# Tuning an antibody against an acyl carrier protein

The target, an acyl carrier protein from Mollicutes: MDYTDQIIKELKKQGVKGNLTSNTNLKEVGLDSLDLMDMVVKLEDKFNIMVPDEELENIKTIGDLDKLIIKLKG

The starting antibody Fv: VH: QVQLQQSGAELARPGASVKLSCKASGYTFTDYYMNWVKQRTGQGLEWIGEIDPEDGITYYNEKFKGKATLTADKSSSTAYMQLSSLTSEDSAVYFCTRGNDLGDSPDVGKQYWGQGTLVTVSA VL: QAVVTQESALTTSPGETVTLTCRSSTGIDIGDARVNWVQEKPDHLFTGLIGGTSNRAPGVPARFSGSLIGDKAALTITGAQTEDEAIYFCALTHRGIRVFGGGTKLTVL

Predicted complex (target, then binder):
């Protein structure tokens, strides 16, 4: 299952603009690690998952986050 | 010309419930979180929680869980907050507010506030 | 539980530089949070000034700036004006939770 569209919708609700794709680098659109942590709290509830903090350290792109959500959903 | 129009003042007895509304216009209602904020007279602001109008999923300040219930109606672009089991501590002005909190977007920091709804709880 | 502390009141004069501060309790390091600053004028007129700790909202005069100074978030007004007399709130967002400070009443004499 592909969660890229839902991630993009959440990013836009957080104020991120532009043409977002799975290859989009989160830092390059203005999200740092603190912003990622805030967004993940909302994604955890929306997807009914729990994201360990150590998994966030390797997230660079929207596609990385999609793969992590897929992994955690099983 | 984003506008948030809140419902009128409420006078209630302890133990009752009230439901406040916030009608949004001038933007796509489902694209933004709607927040609710409490301000008691002569005191600061307290964040109550927020709702994503697209899917109805809510996030609450722990202090307000069981007190406040947030809902949204996409067809009328209206957010609601119900306050239950009212006490004198619930007497306050309540605001709905829309804002963008993250990123380097030109809209970071821009906030839109309703005019406030006064709730008075008296015995 | 995080508590956000602001000066209760400050007085300045037109043309002066004044700095309002916002400090978190020991639950949250201010550097680990995003700080918004909001101005309230009479009849509940709220205006967002600063988002993301340092980003000035569109239309906000350049005399307003946000920063971190040591363990505090700061709102600096460089060259205060009489219309800046208002109540100023900071709000911290950390892991999706928002906490407002008590507000600082700024008087410009």
């Amino acid at each position: 299952m592909d969660y890229t569209d839902q991630i993009i919708k959440e990013l836009k609700k957080q104020g991120v603009k532009g043409n977002l794709t799975s290859n989009t680098n989160l830092k390059e659109v203005g999200l740092d690690s603190l912003d990622l942590m805030d967004m993940v709290v909302k994604l955890e509830d929306k997807f009914n998952i729990m994201v360990p903090d150590e998994e966030l350290e390797n997230i660079k792109t929207i596609g990385d986050l999609d793969k992590l959500i897929i992994k955690l959903k099983g | 010309q984003v506008q948030l129009q809140q419902s009128g003042a409420e006078l209630a007895r302890p133990g009752a419930s009230v439901k406040l509304s916030c009608k949004a216009s001038g933007y796509t209602f489902t694209d933004y979180y709607m927040n609710w904020v409490k301000q008691r007279t002569g005191q600061g602001l307290e964040w109550i929680g927020e709702i994503d109008p697209e899917d109805g999923i809510t996030y609450y300040n722990e202090k307000f869980k069981g007190k406040a219930t947030l809902t949204a109606d996409k067809s009328s672009s209206t957010a609601y907050m119900q306050l239950s089991s009212l006490t004198s501590e619930d007497s306050a002005v309540y605001f709905c507010t829309r804002g963008n909190d993250l990123g380097d977007s030109p809209d970071v920091g821009k906030q839109y506030w309703g005019q406030g709804t006064l709730v008075t709880v008296s015995a | 539980q995080a508590v956000v502390t602001q000066e209760s009141a400050l007085t300045t004069s037109p043309g002066e530089t004044v700095t309002l501060t916002c400090r978190s309790s020991t639950g949250i390091d201010i550097g680990d949070a995003r700080v918004n600053w909001v101005q309230e004028k009479p009849d509940h007129l709220f205006t967002g000034l600063i988002g993301g700790t340092s980003n000035r909202a569109p239309g906000v005069p350049a005399r307003f700036s946000g920063s971190l100074i040591g363990d505090k978030a700061a709102l600096t007004i460089t060259g205060a004006q009489t219309e800046d007399e208002a109540i100023y709130f900071c709000a911290l967002t950390h892991r999706g939770i928002r906490v407002f400070g008590g507000g600082t009443k700024l008087t410009v004499l």

The site is mostly helical. One side presents the target's lysines K9, K13, K42 and K46 around E10, while another offers the acidic D32, D35 and D38, with D45 further along the helix. The antibody meets the lysines largely through its second heavy-chain loop, CDR-H2.

Every structure and binding outcome here comes from computation, not experiment. Numbering is sequential along each chain, and residues without a heavy-chain or light-chain label belong to the target. Each mutant is built from and compared with the current lead, initially the starting antibody.

## Heavy-chain L to F at position 102, light-chain R to F at position 34

Would you expect these two phenylalanines to loosen the antibody's hold? Yes, the predicted hold loosens.

In the lead, heavy-chain L102 in CDR-H3 shares a backbone hydrogen bond with Q14 and rests against Q14, L31 and D35. Light-chain R34 in CDR-L1 forms salt bridges with D32 and D35, which phenylalanine cannot do. The mutant has no reliable pose, and the two mutations' effects cannot be separated.

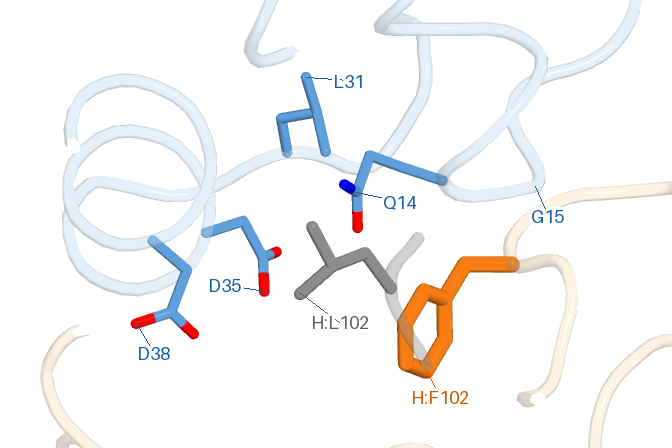
Heavy-chain L to F at position 102, overlaid on the earlier pose near Q14, L31 and D35, with the old side chain gray, the new one orange and target residues blue. Throughout, dashed lines are the polar contacts of just the one model drawn; the description keeps to bonds found in a majority of the models.

## Heavy-chain E to I at position 54

Where does isoleucine at position 54 leave the mutant? Far behind the current lead in predicted binding.

Heavy-chain E54 in CDR-H2 pairs with both K9 and K13. With isoleucine, no convincing pose emerges, probably because a hydrocarbon side chain offers these lysines no countercharge.

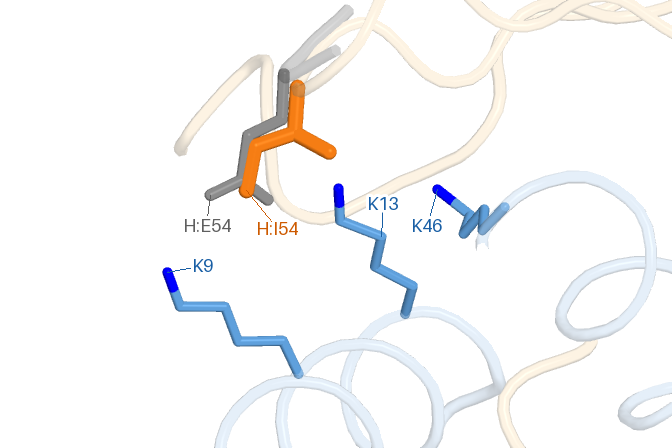
Heavy-chain E to I at position 54, overlaid on the earlier pose beside K9, K13 and K46.

## Light-chain R to Y at position 95

How does tyrosine at position 95 change affinity? The prediction leaves it about the same.

This CDR-L3 residue keeps its backbone hydrogen bond to D38 but trades a salt bridge with D53 for packing against M37 and V41. The exchange seems roughly even, and the lead keeps arginine.

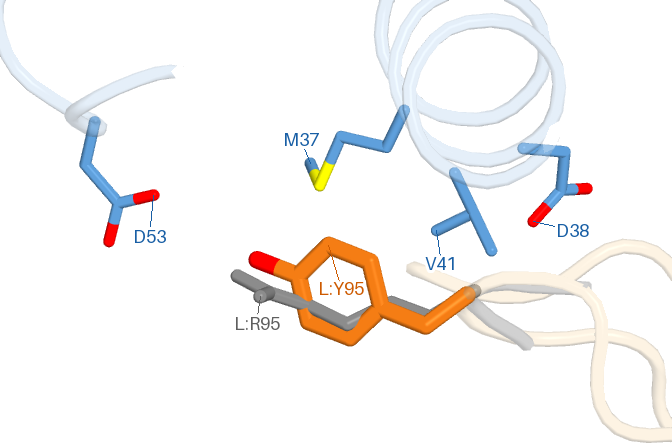
Light-chain R to Y at position 95, with M37, D38, V41 and D53.

## Heavy-chain D to Q at position 52, light-chain D to Y at position 32

Should this pair go into affinity maturation? No, it is predicted to undermine binding badly.

Heavy-chain D52 forms salt bridges with K13 and K46, despite lying near the like-charged E10. Light-chain D32 only grazes L34. The mutant cannot be placed with confidence. Losing the heavy-chain charge is a plausible cause, though the new tyrosine could also contribute.

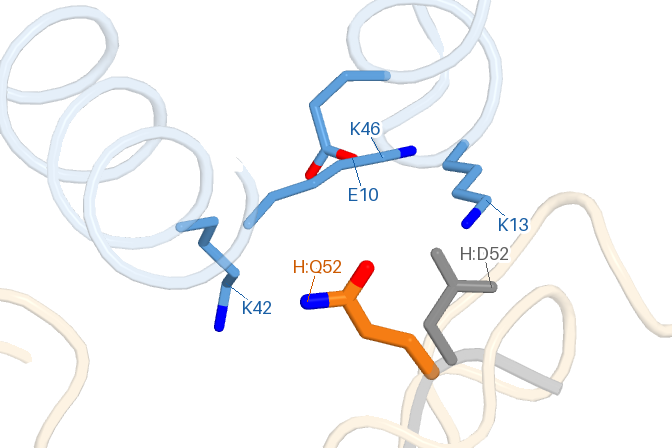
Heavy-chain D to Q at position 52, among E10, K13, K42 and K46.

## Heavy-chain D to E at position 31

Would you expect a longer acid at position 31 to weaken the grip? No, the modelled grip is essentially unchanged.

Both side chains merely brush K13 from CDR-H1, so the extra carbon seems to have little to gain or disturb. Aspartate stays.

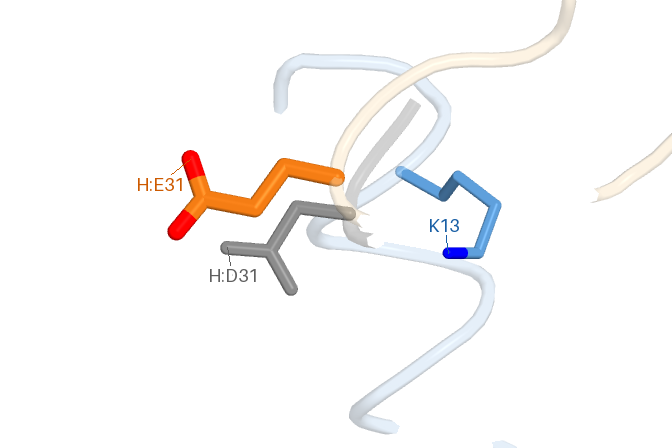
Heavy-chain D to E at position 31, next to K13.

## Heavy-chain Y to E at position 33

How does glutamate at position 33 compare with the current lead? Its predicted binding falls far behind.

Heavy-chain Y33 in CDR-H1 hydrogen-bonds to E10 and lies against E10, K13 and K42. Glutamate gives no dependable pose. It removes the ring and would put a negative charge beside E10, and both changes probably hurt.

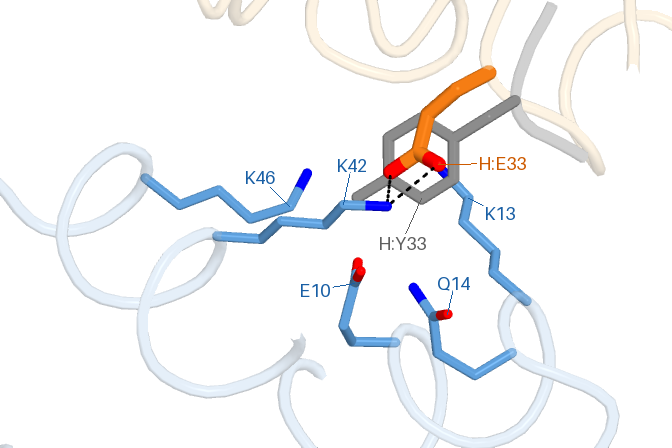
Heavy-chain Y to E at position 33, surrounded by E10, K13, Q14, K42 and K46.

## Light-chain G to L at position 31

What does leucine at position 31 do to affinity? Very little, according to the prediction.

Like the glycine it replaces in CDR-L1, leucine hardly reaches L34. Added hydrophobic bulk apparently finds nothing to settle against, and the mutation is dropped.

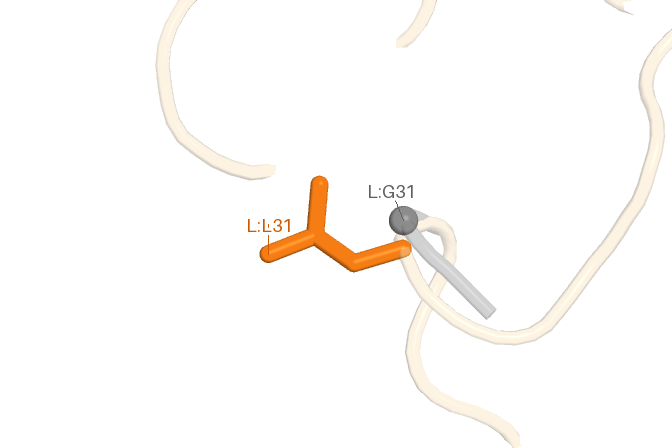
Light-chain G to L at position 31, with no target residue near enough to draw.

## Heavy-chain Y to K at position 33

Is lysine at position 33 worth carrying forward? No, it weakens predicted binding.

Lysine replaces the hydrogen bond to E10 with a salt bridge and still packs against K13, but it brings a positive charge close to K42. With both charges faring worse than tyrosine, this mixed patch seems to prefer a neutral ring that can hydrogen-bond.

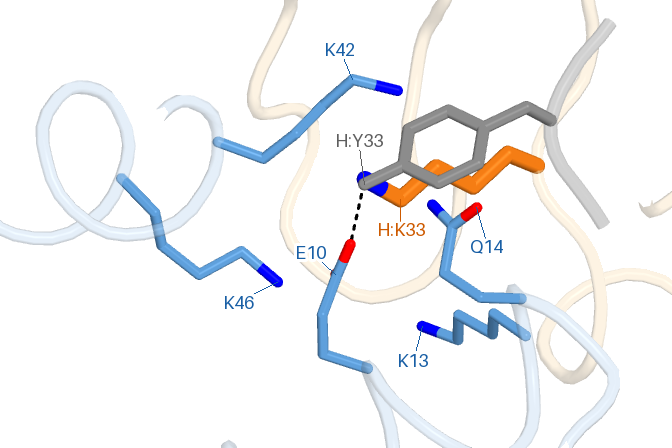
Heavy-chain Y to K at position 33, with E10, K13, Q14, K42 and K46.

## Heavy-chain D to I at position 52 and Y to F at position 59

Would you expect these two mutations to loosen the hold? Yes, and the predicted loss is large.

Isoleucine removes the charge that pairs with K13 and K46. Heavy-chain Y59 lies against K42 and D45 and hydrogen-bonds to the K42 backbone, and phenylalanine lacks its hydroxyl. No trustworthy pose remains, and either loss could be responsible.

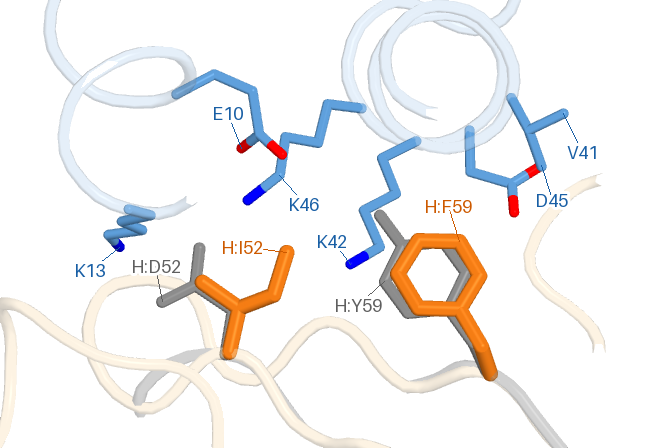
Heavy-chain D to I at position 52 and Y to F at position 59, overlaid on the earlier pose near K13, K42, D45 and K46.

## Heavy-chain I to Y at position 57 and D to R at position 104

Where does this double mutant stand? Ahead in predicted binding, so it becomes the current lead.

In CDR-H2, isoleucine only packs against K46. Tyrosine keeps that contact, extends it to D45 and hydrogen-bonds to both the side chain and backbone of D45. In CDR-H3, aspartate skims V29 and G30 while arginine skims G30 and D35, though a positive charge plausibly suits this acidic neighborhood better.

Other contacts shift too. Heavy-chain D52 and D55 gain salt bridges with K9, heavy-chain D52 moves away from E10 and K46, and heavy-chain E54 releases K13. Light-chain R95 now rests on V41. Neither mutation can claim the gain alone.

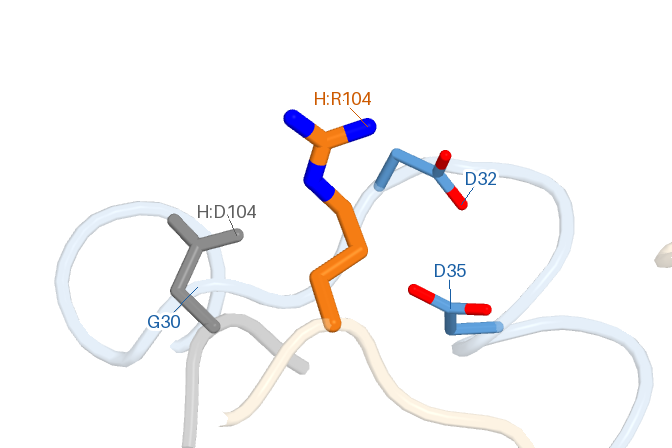
Heavy-chain D to R at position 104, near G30, D32 and D35.

## Heavy-chain E to D at position 54

How does a shorter acid at position 54 change affinity? It is predicted to raise it, and this mutant takes over as lead.

After the preceding shift, glutamate only just reaches K9. Aspartate packs against that lysine and forms a salt bridge with it. Taken with the isoleucine result, this suggests the position needs a negative charge at the right distance.

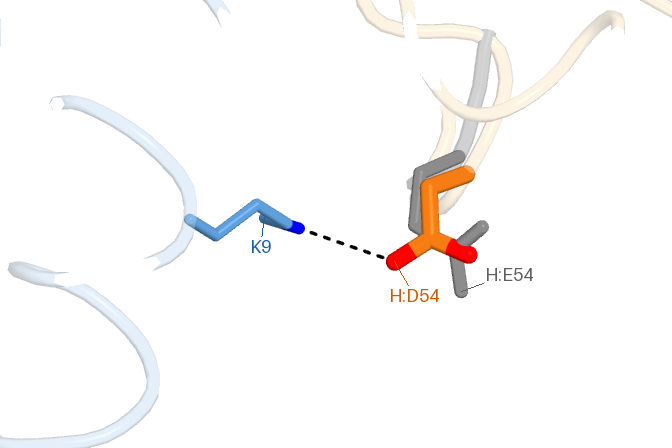
Heavy-chain E to D at position 54, beside K9.

## Heavy-chain Y to I at position 57, light-chain T to R at position 93

Should these mutations join the lead? No, computed binding drops sharply.

Isoleucine packs against D45 and K46 but loses both hydrogen bonds to D45. In CDR-L3, arginine makes a salt bridge with D38, which threonine scarcely touched. Meanwhile, heavy-chain D52 and D55 lose K9, and heavy-chain D52 returns to K46 and the unfavorable E10.

That reversal hints that the tyrosine helps position CDR-H2, although the arginine may also disturb the fit. A new salt bridge does not guarantee a better interface.

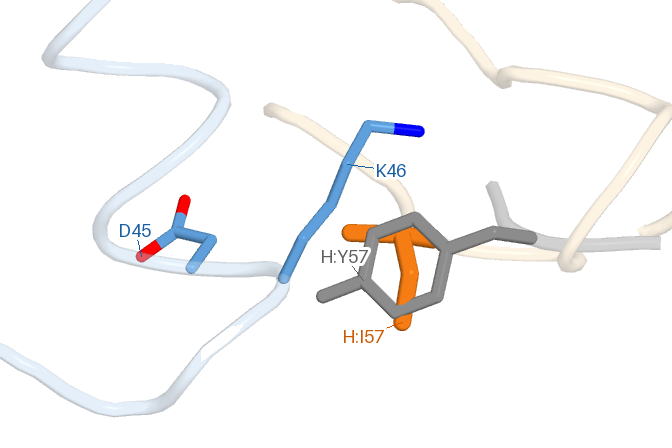
Heavy-chain Y to I at position 57, against D45 and K46.

## Heavy-chain L to F at position 102

Would you expect phenylalanine alone at position 102 to loosen the hold? No, the predicted hold stays about the same, and the lead keeps leucine.

Leucine rests against Q14 and D35, whereas phenylalanine makes no lasting contact. Heavy-chain R104 also loses a salt bridge it has with D32 in the lead. The contacts do not explain why this costs so little. The result casts suspicion on losing light-chain R34 in the first mutant, though the surrounding design has since changed.

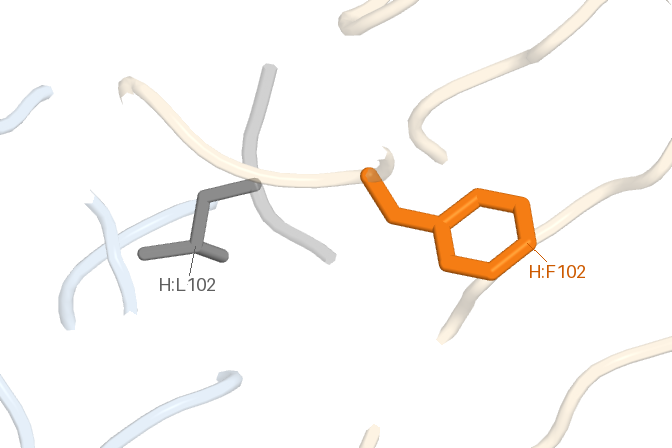
Heavy-chain L to F at position 102, with the old binder overlaid on the new pose and no target residue close enough to draw.

## Heavy-chain D to N at position 101

Where does asparagine at position 101 place the mutant? Level with the current lead in predicted binding.

The CDR-H3 aspartate only brushes Q14, and asparagine has no steady partner. The salt bridge from heavy-chain R104 to D32 again disappears, suggesting it is dispensable. Aspartate remains.

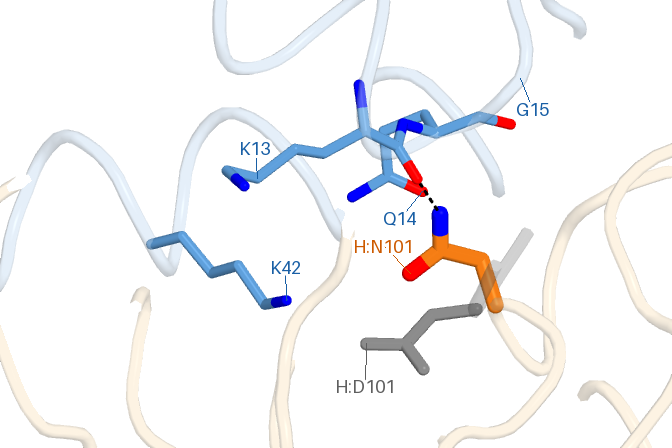
Heavy-chain D to N at position 101, near K13, Q14, G15 and K42.

## Light-chain G to Y at position 96

How does tyrosine at position 96 affect affinity? Predicted affinity rises, making this the current lead.

Glycine in CDR-L3 makes only glancing contact with D38. Tyrosine lies across V41, K42 and D45 and hydrogen-bonds to D45, apparently covering helix surface that glycine left unused. Elsewhere, heavy-chain D107 gains a salt bridge with K17, while heavy-chain R104 gives up D32.

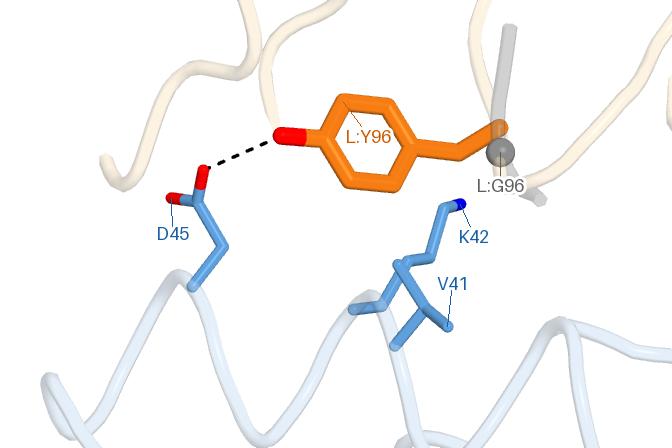
Light-chain G to Y at position 96, with V41, K42 and D45.

## Heavy-chain R to S at position 104, light-chain Y to G at position 96

Do these smaller residues belong in affinity maturation? No, they reduce modelled binding.

Heavy-chain R104 now pairs with D35, packs against L31 and D35, and hydrogen-bonds to the Q14 backbone. Serine merely skims V29 and G30. Glycine gives up the tyrosine's contacts for a backbone hydrogen bond to D38. Undoing the tyrosine's gain could explain the decline by itself, so the arginine's share is uncertain.

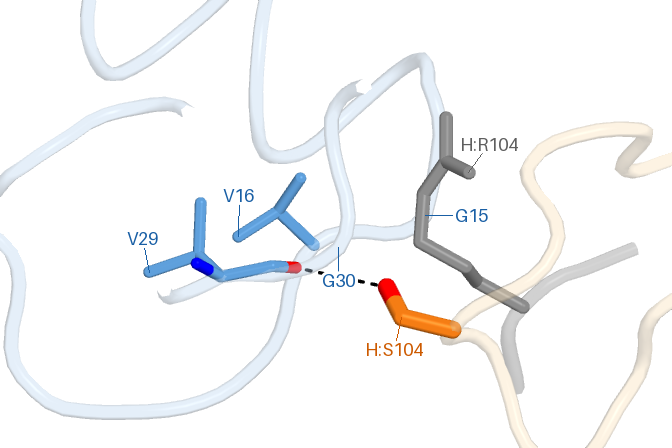
Heavy-chain R to S at position 104, with the old binder overlaid on the new pose near G15, V16, V29 and G30.

## Heavy-chain D to E at position 31 and D to N at position 52

Would you expect these conservative mutations to loosen the hold? Yes, the computed hold weakens.

Heavy-chain D31 now makes a backbone hydrogen bond to K13, which the glutamate version loses. At position 52, asparagine still packs against K13 but offers one hydrogen bond in place of salt bridges to K9 and K13. Heavy-chain D54 and D55 also lose contacts with K9. Since the glutamate was harmless in the starting design, the missing charge is the likelier cause, though it is never tested alone.

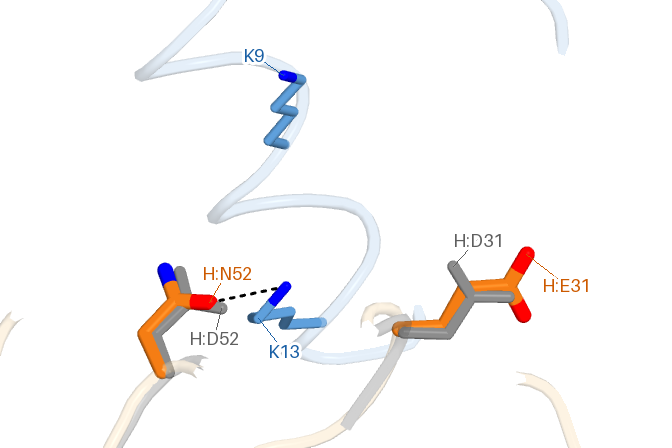
Heavy-chain D to N at position 52 and D to E at position 31, beside K9 and K13.

## The final design

The best design combines heavy-chain E to D at position 54, I to Y at position 57 and D to R at position 104 with light-chain G to Y at position 96. Its interface is confidently modelled, and its predicted binding is far better than the starting antibody's.

Its sequence: VH: QVQLQQSGAELARPGASVKLSCKASGYTFTDYYMNWVKQRTGQGLEWIGEIDPDDGYTYYNEKFKGKATLTADKSSSTAYMQLSSLTSEDSAVYFCTRGNDLGRSPDVGKQYWGQGTLVTVSA VL: QAVVTQESALTTSPGETVTLTCRSSTGIDIGDARVNWVQEKPDHLFTGLIGGTSNRAPGVPARFSGSLIGDKAALTITGAQTEDEAIYFCALTHRYIRVFGGGTKLTVL

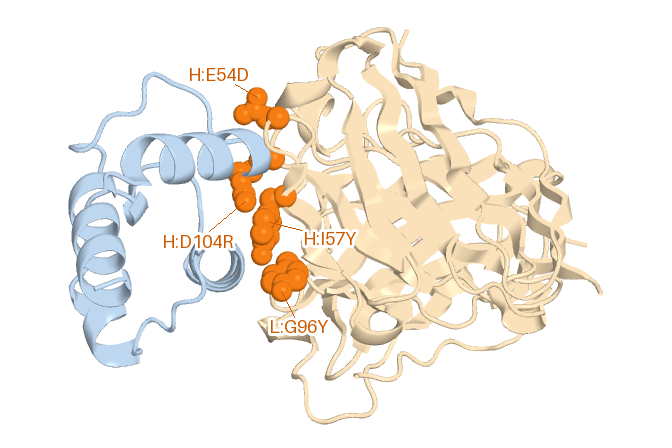
The final complex, with the target pale blue, the antibody pale orange and the side chains that differ from the start as orange spheres.

## What this target wants

The predictions favor acids facing the lysines: heavy-chain D52, D54 and D55 around K9, K13 and K46, supported by heavy-chain E50 at K42 and heavy-chain D107 at K17. Across the site, they favor keeping light-chain R34 and heavy-chain R104 opposite the D32 and D35 patch, although neither arginine is tested alone.

They also favor tyrosines, which can pack and hydrogen-bond at once. Heavy-chain Y33 serves E10 and K13, while heavy-chain Y57, heavy-chain Y59 and light-chain Y96 cover the helix from V41 to K46.

The changes to avoid are a charge at heavy-chain position 33, a hydrophobic residue at heavy-chain position 54 and, probably, any loss of the acid at heavy-chain position 52. The substitutions tried singly at heavy-chain positions 31, 101 and 102 and light-chain positions 31 and 95 make little predicted difference.